Nanobody substitutions at a surface of diphthine synthase

The target is diphthine synthase, a methyltransferase of diphthamide biosynthesis. The site spans helices, loops and parts of strands, and it mixes charged side chains with nonpolar patches.

Target sequence: MTLSLIGLGLGDEKDITVRGLELVKSADLVFLEAYTSLLSAKKEALEAFYGKKIILADRDLIEKEIEEKILIPAKTQNVALLVVGDTFGATTHTDLVLRAKEMGVEVEIVHNASIMNAVGVVGLELYKFGKTTSIPYWEKSFEPEVFYDVISENKERGLHTLCLLDIKADEERFMTVQESLELLKKVEEKRVSGLITSDLFVIGLARIGQADQDIFAGSLSDVLKHDFGDPLHCLIVPGELQVVEEEALRHWQS

Starting nanobody (VHH): QVQLVESGGGMVQPGGSLRLSCAASGFTVGTYHMSWVRRAPGKGPEWVSYIEAGDGAPDYADSVKGRFTISRDNAKNTLYLQMNSLKPEDTALYYCARDSGWGYSSELDIWGQGTQVTVSS

Modelled complex:
Amino acid sequence: MTLSLIGLGLGDEKDITVRGLELVKSADLVFLEAYTSLLSAKKEALEAFYGKKIILADRDLIEKEIEEKILIPAKTQNVALLVVGDTFGATTHTDLVLRAKEMGVEVEIVHNASIMNAVGVVGLELYKFGKTTSIPYWEKSFEPEVFYDVISENKERGLHTLCLLDIKADEERFMTVQESLELLKKVEEKRVSGLITSDLFVIGLARIGQADQDIFAGSLSDVLKHDFGDPLHCLIVPGELQVVEEEALRHWQS
Amino acid sequence: QVQLVESGGGMVQPGGSLRLSCAASGFTVGTYHMSWVRRAPGKGPEWVSYIEAGDGAPDYADSVKGRFTISRDNAKNTLYLQMNSLKPEDTALYYCARDSGWGYSSELDIWGQGTQVTVSS
């Protein structure tokens, strides 16, 4: 029997692939990865669309109990794990496949759209993105600055940086574009290297792949004034822009 | 089953060096962001170092930059902290901790029991 990892894409219940839907309908157990209330709210719409009962897989299940609750049952049953976006968008999914291999569980993967490729909608060439980084909320005991270094290194090579913004799942807090830009400014105040200025061109993104998605490009000072609304947000700091990229980005400027 | 076990602590004179190890079981250390955190006597936790999943980009607290080096050996599933030019204020219980499996989350979900480092003459 198998474990099927099925990406749901970035939109609503209709974004599942035909192959993914076939596997869901034939599965003995169907789990939905739901580490936030935003994700768990999808359960009823998905159940109605699939005609299947869905078990919520919360953070504790995924991080600590996945062997007992998912991998062991998958030895004798067909188990589906539904993931918003595409599989492998989180390190947990890579680890899950490694654990399944060690246990002799066959894994089937059904890909879908992820934020990593969907950002191409802004008009930047995907091959010109450098290393992706995450911007975390700072706490008194945790103030990493590595995201600033990643942006700096990418810019030195003319490459764009995708910044994934922090989620504090237990607090239901989702970092905004504004919060991320304010953190970059705090690091700049300390470093004084000239990387992050009020004139720095940046792109804020919200809810990519959904009907109410929002994209706004401009100077850091202008983007700070823009209300992107509901989560999830992410940030792009462009590197060197080619003529076609500059032209495409004008669509997202005021 | 998910477990972190620190070792390599001990007593050392000022200016000395120690290498801490953190053996991971039940998960692959290279697929998670990992941290070292310390707790000095009578103090709260203080973040020391962080290493990103994948290519392993490191970061450090200002108090240890240039003296400490975080690294990992994926073949041994082990995280390391090389501590050089040790000072009495580095005396603490040192923990390794796993960041959550969500690549954009900064929550530490699994901790070791710690290894004691004492720097005194």

All structures and binding effects here come from evaluating computer-built interfaces, and none is measured. Each variant is made from and compared with the reference, the best design so far, which begins as the starting nanobody. Numbering is sequential along each chain rather than by an antibody scheme. Residues belong to the nanobody unless marked as the target's.

1. CDR2 Tyr50 rests against target Phe142. What happens on changing Tyr50 to Ile? Prediction: Predicted binding is unchanged, and the reference stays. Ile50 still meets target Phe142, suggesting that this contact does not require an aromatic ring.

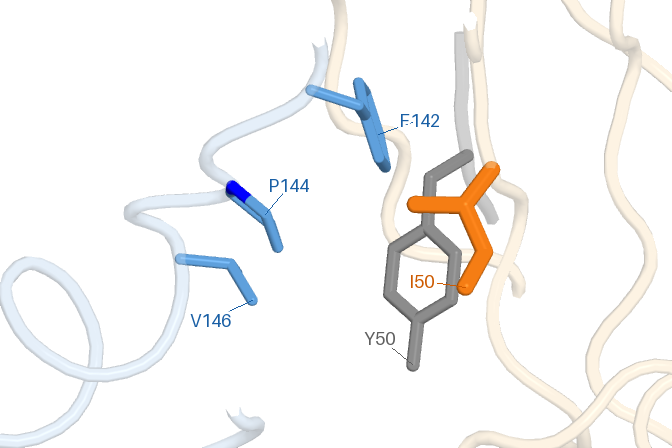
Tyr50 to Ile, with the old side chain gray, the new one orange, and target Phe142, Pro144 and Val146 blue. Each close-up shows one of several predicted models, with close polar atoms joined by dashes; the text counts only contacts that most of the models share.

2. What about Tyr50 to Phe, which removes only the hydroxyl from the ring beside target Phe142? Prediction: The variant comes out level in the prediction and is not kept. Phe50 only grazes target Val146, so the original packing appears dispensable.

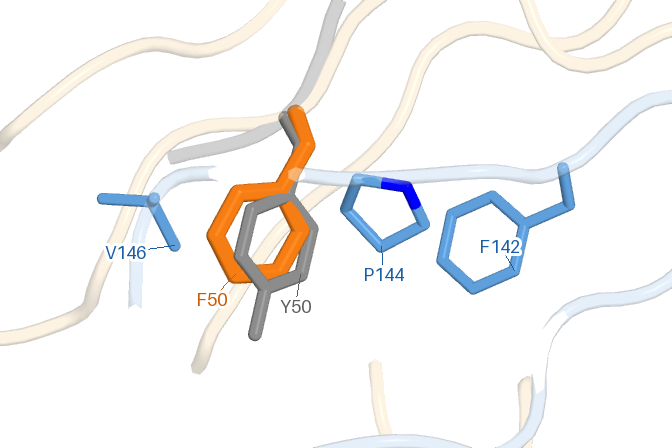
Tyr50 to Phe beside target Phe142, Pro144 and Val146.

3. The backbone of CDR1 Thr31 hydrogen-bonds to target Thr91. CDR2 Asp59 bonds to the backbone of target Glu145 and Val146 and lies against the latter. How does Thr31 to Asn with Asp59 to His fare? Prediction: Predicted binding is greatly reduced, and both are dropped. No reliable bound structure emerges. Histidine may fit aspartate's bonding site poorly, but either substitution could be responsible.

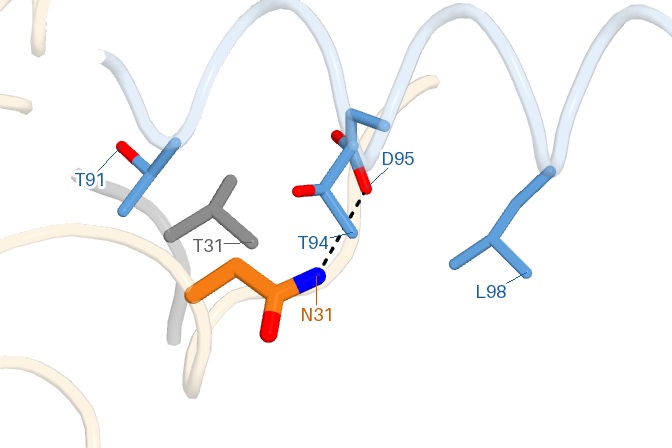
Thr31 to Asn near target Thr91, Thr94, Asp95 and Leu98.

4. CDR2 Asp55 forms a salt bridge with target Lys131, while CDR3 Trp102 contacts target Glu33, Tyr35 and Ile62. What follows from Asp55 to Gly with Trp102 to Phe? Prediction: The predicted effect is negative, so the reference stands. The nanobody's placement is uncertain, leaving no contacts to explain the result.

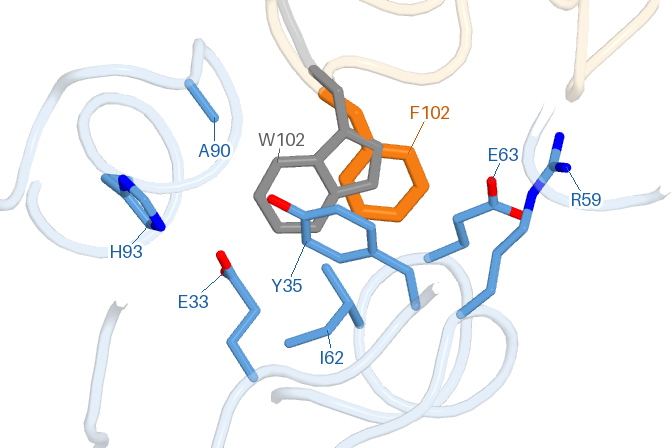
Trp102 to Phe among target Glu33, Tyr35 and Ile62.

5. CDR1 Ser35 has no consistent target contact, and CDR3 Ser106 hydrogen-bonds to target Asp166 and Lys168. What do Ser35 to Tyr and Ser106 to Arg do together? Prediction: The variant comes out behind in the prediction and is set aside. Its bound arrangement is unresolved, though either larger side chain might crowd its surroundings.

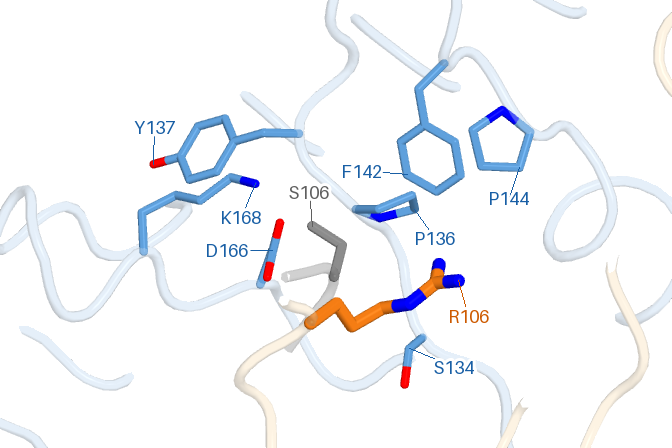
Ser106 to Arg near target Phe142, Asp166 and Lys168.

6. Asp59 bonds to the target backbone at Glu145 and Val146. CDR3 Tyr104 touches target Leu164 and Ile167 and hydrogen-bonds to the target's Tyr35 and Ile167 backbone. What is the effect of Asp59 to Lys with Tyr104 to Ile? Prediction: Predicted binding is reduced, and neither is kept. The complex cannot be modelled confidently. As in variant 3, losing Asp59 is a plausible but unisolated cause.

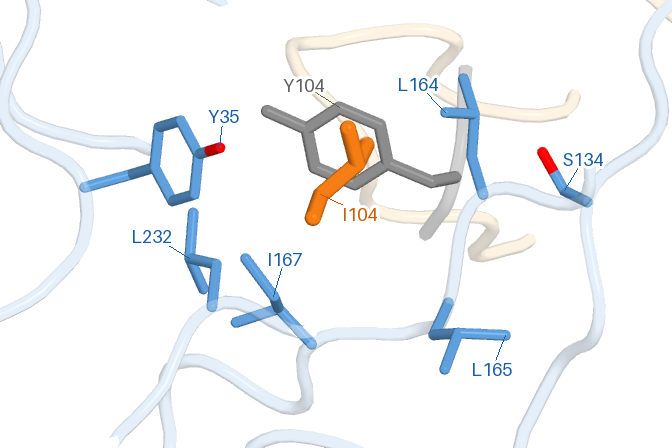
Tyr104 to Ile beside target Tyr35, Leu164 and Ile167.

7. CDR1 Tyr32 lies against target Asp95. How does Tyr32 to Asn compare? Prediction: The predicted effect is negative, and tyrosine stays. No dependable placement results, but the smaller asparagine probably cannot supply the ring's broad packing surface.

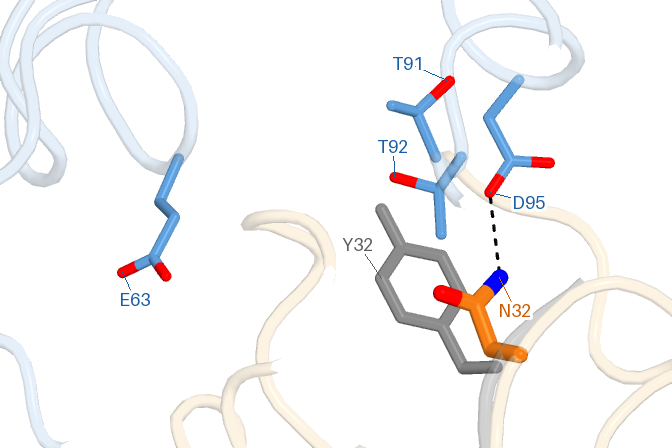
Tyr32 to Asn near target Thr91, Thr92 and Asp95.

8. CDR3 Asp109 sits close to target Glu63, which is also acidic. What does Asp109 to Ala do? Prediction: Predicted binding is improved, and this variant becomes the reference. Ala109 settles against target Glu63. Relief of charge repulsion likely outweighs the backbone hydrogen bonds lost at target Thr91 and Thr92.

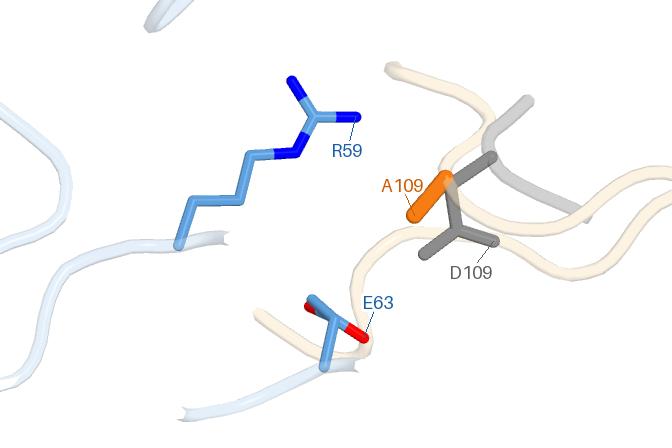
Asp109 to Ala beside target Arg59 and Glu63.

9. In CDR3, Asp99 makes no lasting target contact, and Trp102 now touches target Tyr35, Thr36, Leu39 and Ile167. What comes of Asp99 to His with Trp102 to Leu? Prediction: The pair comes out ahead in the prediction and joins Ala109 in the reference. His99 reaches target Phe142, while Leu102 fits among target Glu33, Tyr35, Arg59, Ile62 and Glu63. Better fit, less negative charge, or both may contribute.

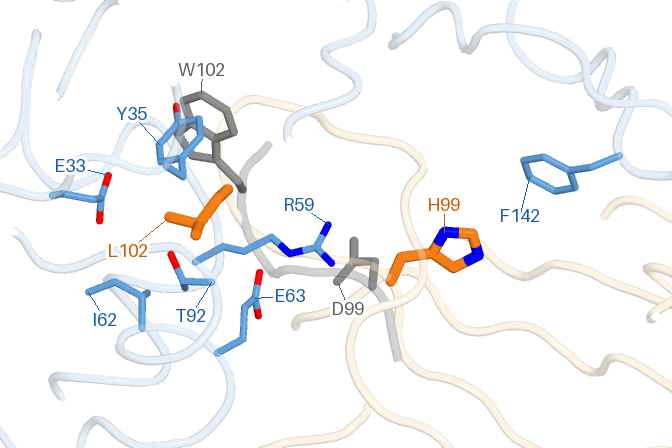
Trp102 to Leu and Asp99 to His with target Glu33, Tyr35, Ile62, Glu63 and Phe142.

10. CDR3 Ser105 hydrogen-bonds to the backbone of target Ile167. How does Ser105 to His fare? Prediction: Predicted binding is unchanged, so serine remains. Histidine keeps that bond, leans on target Tyr35 and Ile167, and bonds to target Arg59. Framework contacts lost at target Ser141 may offset these additions.

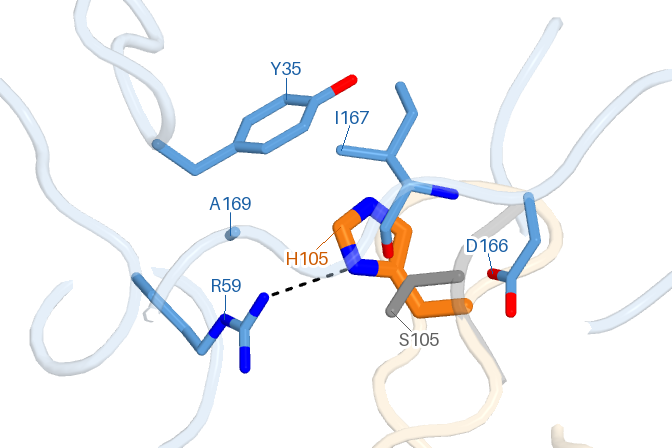
Ser105 to His near target Tyr35, Arg59 and Ile167.

11. Asp55 pairs with target Lys131, and CDR3 Ser100 hydrogen-bonds to target Glu63. What happens with Asp55 to Gly and Ser100 to Pro? Prediction: The predicted effect is neutral, and neither is adopted. Gly55 loses the salt bridge, and Pro100 trades the hydrogen bond for packing against target Arg59. Neither polar contact seems essential in this setting.

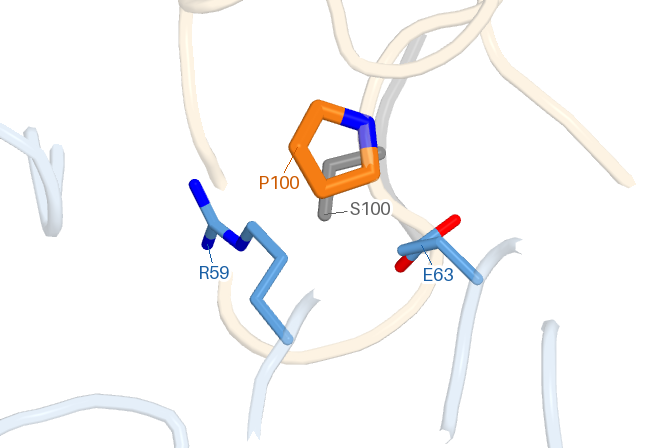
Ser100 to Pro beside target Arg59 and Glu63.

12. Tyr104 now touches target Gly89 and Leu164 and bonds to the former's backbone. What does Tyr104 to Thr do? Prediction: It ties with the reference in the prediction and is not kept. Thr104 still contacts target Leu164 and bonds to the backbone of target Leu165, apparently doing a similar job with less bulk.

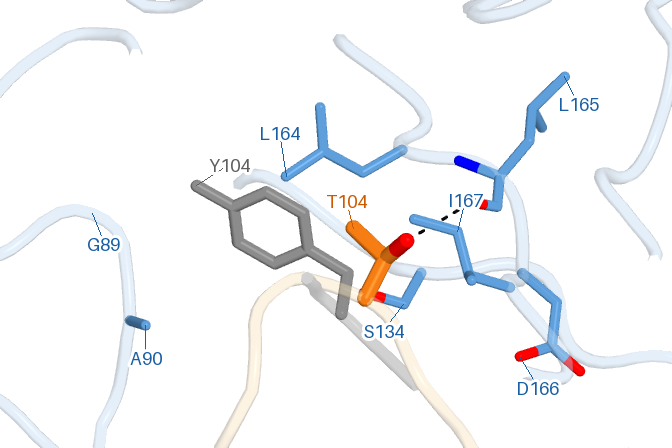
Tyr104 to Thr near target Gly89, Leu164 and Leu165.

13. Leu102 sits among target Glu33, Tyr35, Arg59, Ile62 and Glu63, and the neighbouring Gly103 backbone bonds to target Tyr35. What about Leu102 to Phe with Gly103 to Leu? Prediction: Predicted binding is unchanged, and the reference holds. Phe102 retains only target Tyr35, while Leu103 reaches target Gly89 and Thr91, so gains and losses may cancel.

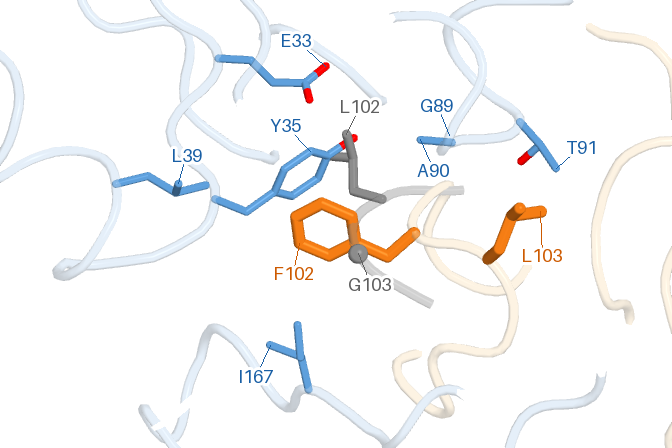
Leu102 to Phe and Gly103 to Leu with target Tyr35, Gly89 and Thr91.

14. Ser105 bonds to the target's Ile167 backbone, and Ala109 touches target Glu63. How does Ser105 to Tyr with Ala109 to Arg compare? Prediction: The predicted effect is neutral, and neither carries forward. Tyr105 lies against target Tyr35 and Ile167. Arg109 forms salt bridges with target Asp60, Glu63 and Asp170 but approaches the positive target residues Arg59 and Lys64. Arg98 also loses its bridge to target Glu63, so the charge effects may balance.

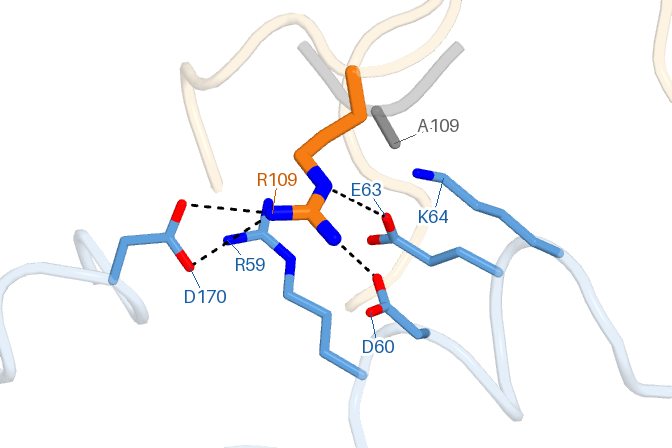
Ala109 to Arg among target Arg59, Asp60, Glu63, Lys64 and Asp170.

15. In CDR3, the Gly101 backbone bonds to target Glu63 and Thr92, and Leu108 just brushes target Arg59. What follows from Gly101 to Asn with Leu108 to Ile? Prediction: The predicted effect is positive, and both enter the reference. Asn101 meets target Ile62 and keeps the bond to target Glu63, while the Ile108 backbone bonds to target Arg59. Leu102 and Tyr104 gain contact with target Ile167, suggesting that the pair seats the loop more snugly.

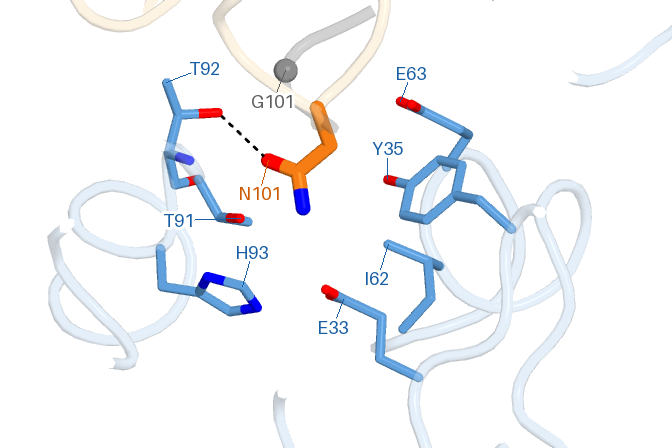
Gly101 to Asn near target Ile62, Glu63 and Thr92.

16. Leu102 now rests on target Tyr35 and Ile167. What is the effect of Leu102 to Tyr? Prediction: Predicted binding is unchanged, and leucine stays. Tyr102 contacts target Tyr35 and Thr91, while Asn101 leaves target Ile62. This looks like an even exchange of packing.

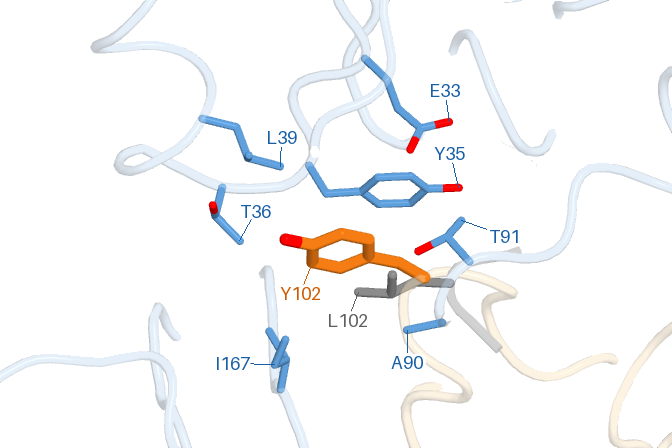
Leu102 to Tyr beside target Tyr35, Thr91 and Ile167.

17. CDR3 Arg98 forms a salt bridge with target Glu63 and bonds to its backbone, and Ser100 hydrogen-bonds to the same residue. What do Arg98 to Tyr and Ser100 to Leu do together? Prediction: The variant comes out far behind in the prediction and is dropped. Tyr98 hydrogen-bonds to target Glu63, and Leu100 presses against target Tyr35 and Glu63. Asn101 loses its hold on target Ile62 and Glu63. Covering the glutamate without a positive partner is a likely cost, since in variant 14 Arg109 supplies a replacement bridge.

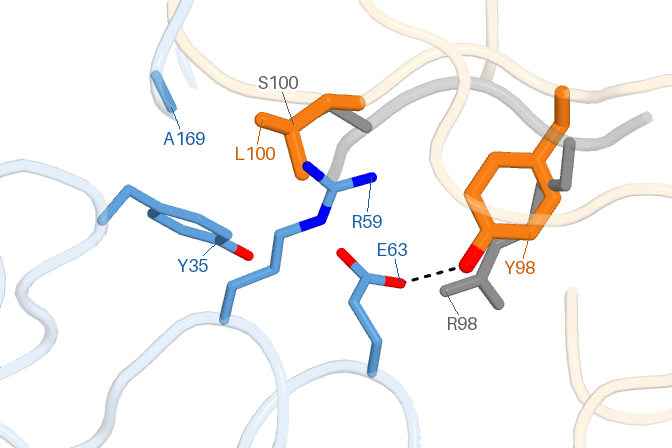
Ser100 to Leu and Arg98 to Tyr with target Tyr35, Arg59 and Glu63.

The best design is variant 15, whose predicted binding is greatly improved over the start. It carries Asp99 to His, Gly101 to Asn, Trp102 to Leu, Leu108 to Ile and Asp109 to Ala, and its interface is modelled with confidence.

Final sequence: QVQLVESGGGMVQPGGSLRLSCAASGFTVGTYHMSWVRRAPGKGPEWVSYIEAGDGAPDYADSVKGRFTISRDNAKNTLYLQMNSLKPEDTALYYCARHSNLGYSSEIAIWGQGTQVTVSS

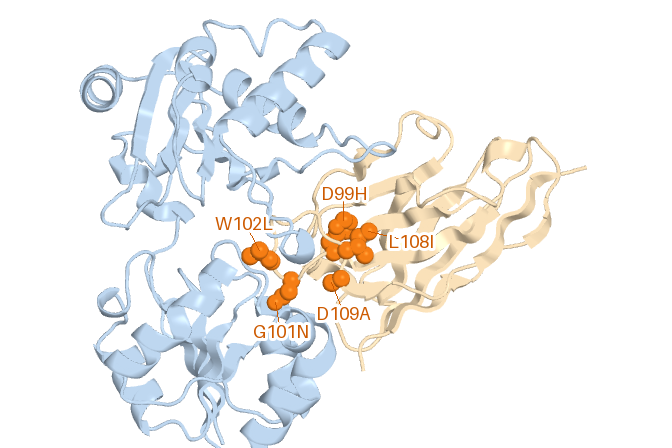
The whole final complex, with the target pale blue, the nanobody pale orange and side chains that differ from the start as orange spheres.

The predictions favor a CDR3 that complements target Glu63, with a positive partner such as Arg98 and no acid at position 109, where alanine suffices. They also favor packing against target Tyr35, Ile62, Leu164 and Ile167. Leucine or tyrosine serves at 102, and tyrosine or threonine at 104. His99 with Leu102, and Asn101 with Ile108, are supported as gains only in pairs. Ser105, Ser106 and Glu107 line the target stretch from Asp166 to Asp170 with hydrogen bonds.

Outside CDR3, the predictions favor keeping the Tyr32 ring against target Asp95 and, less certainly, Asp59 against the target backbone at Glu145 and Val146. Position 50 accepts tyrosine, phenylalanine or isoleucine. The predictions argue against enlarging Ser35 and Ser106 together, and against covering target Glu63 with uncharged bulk while removing its salt bridge.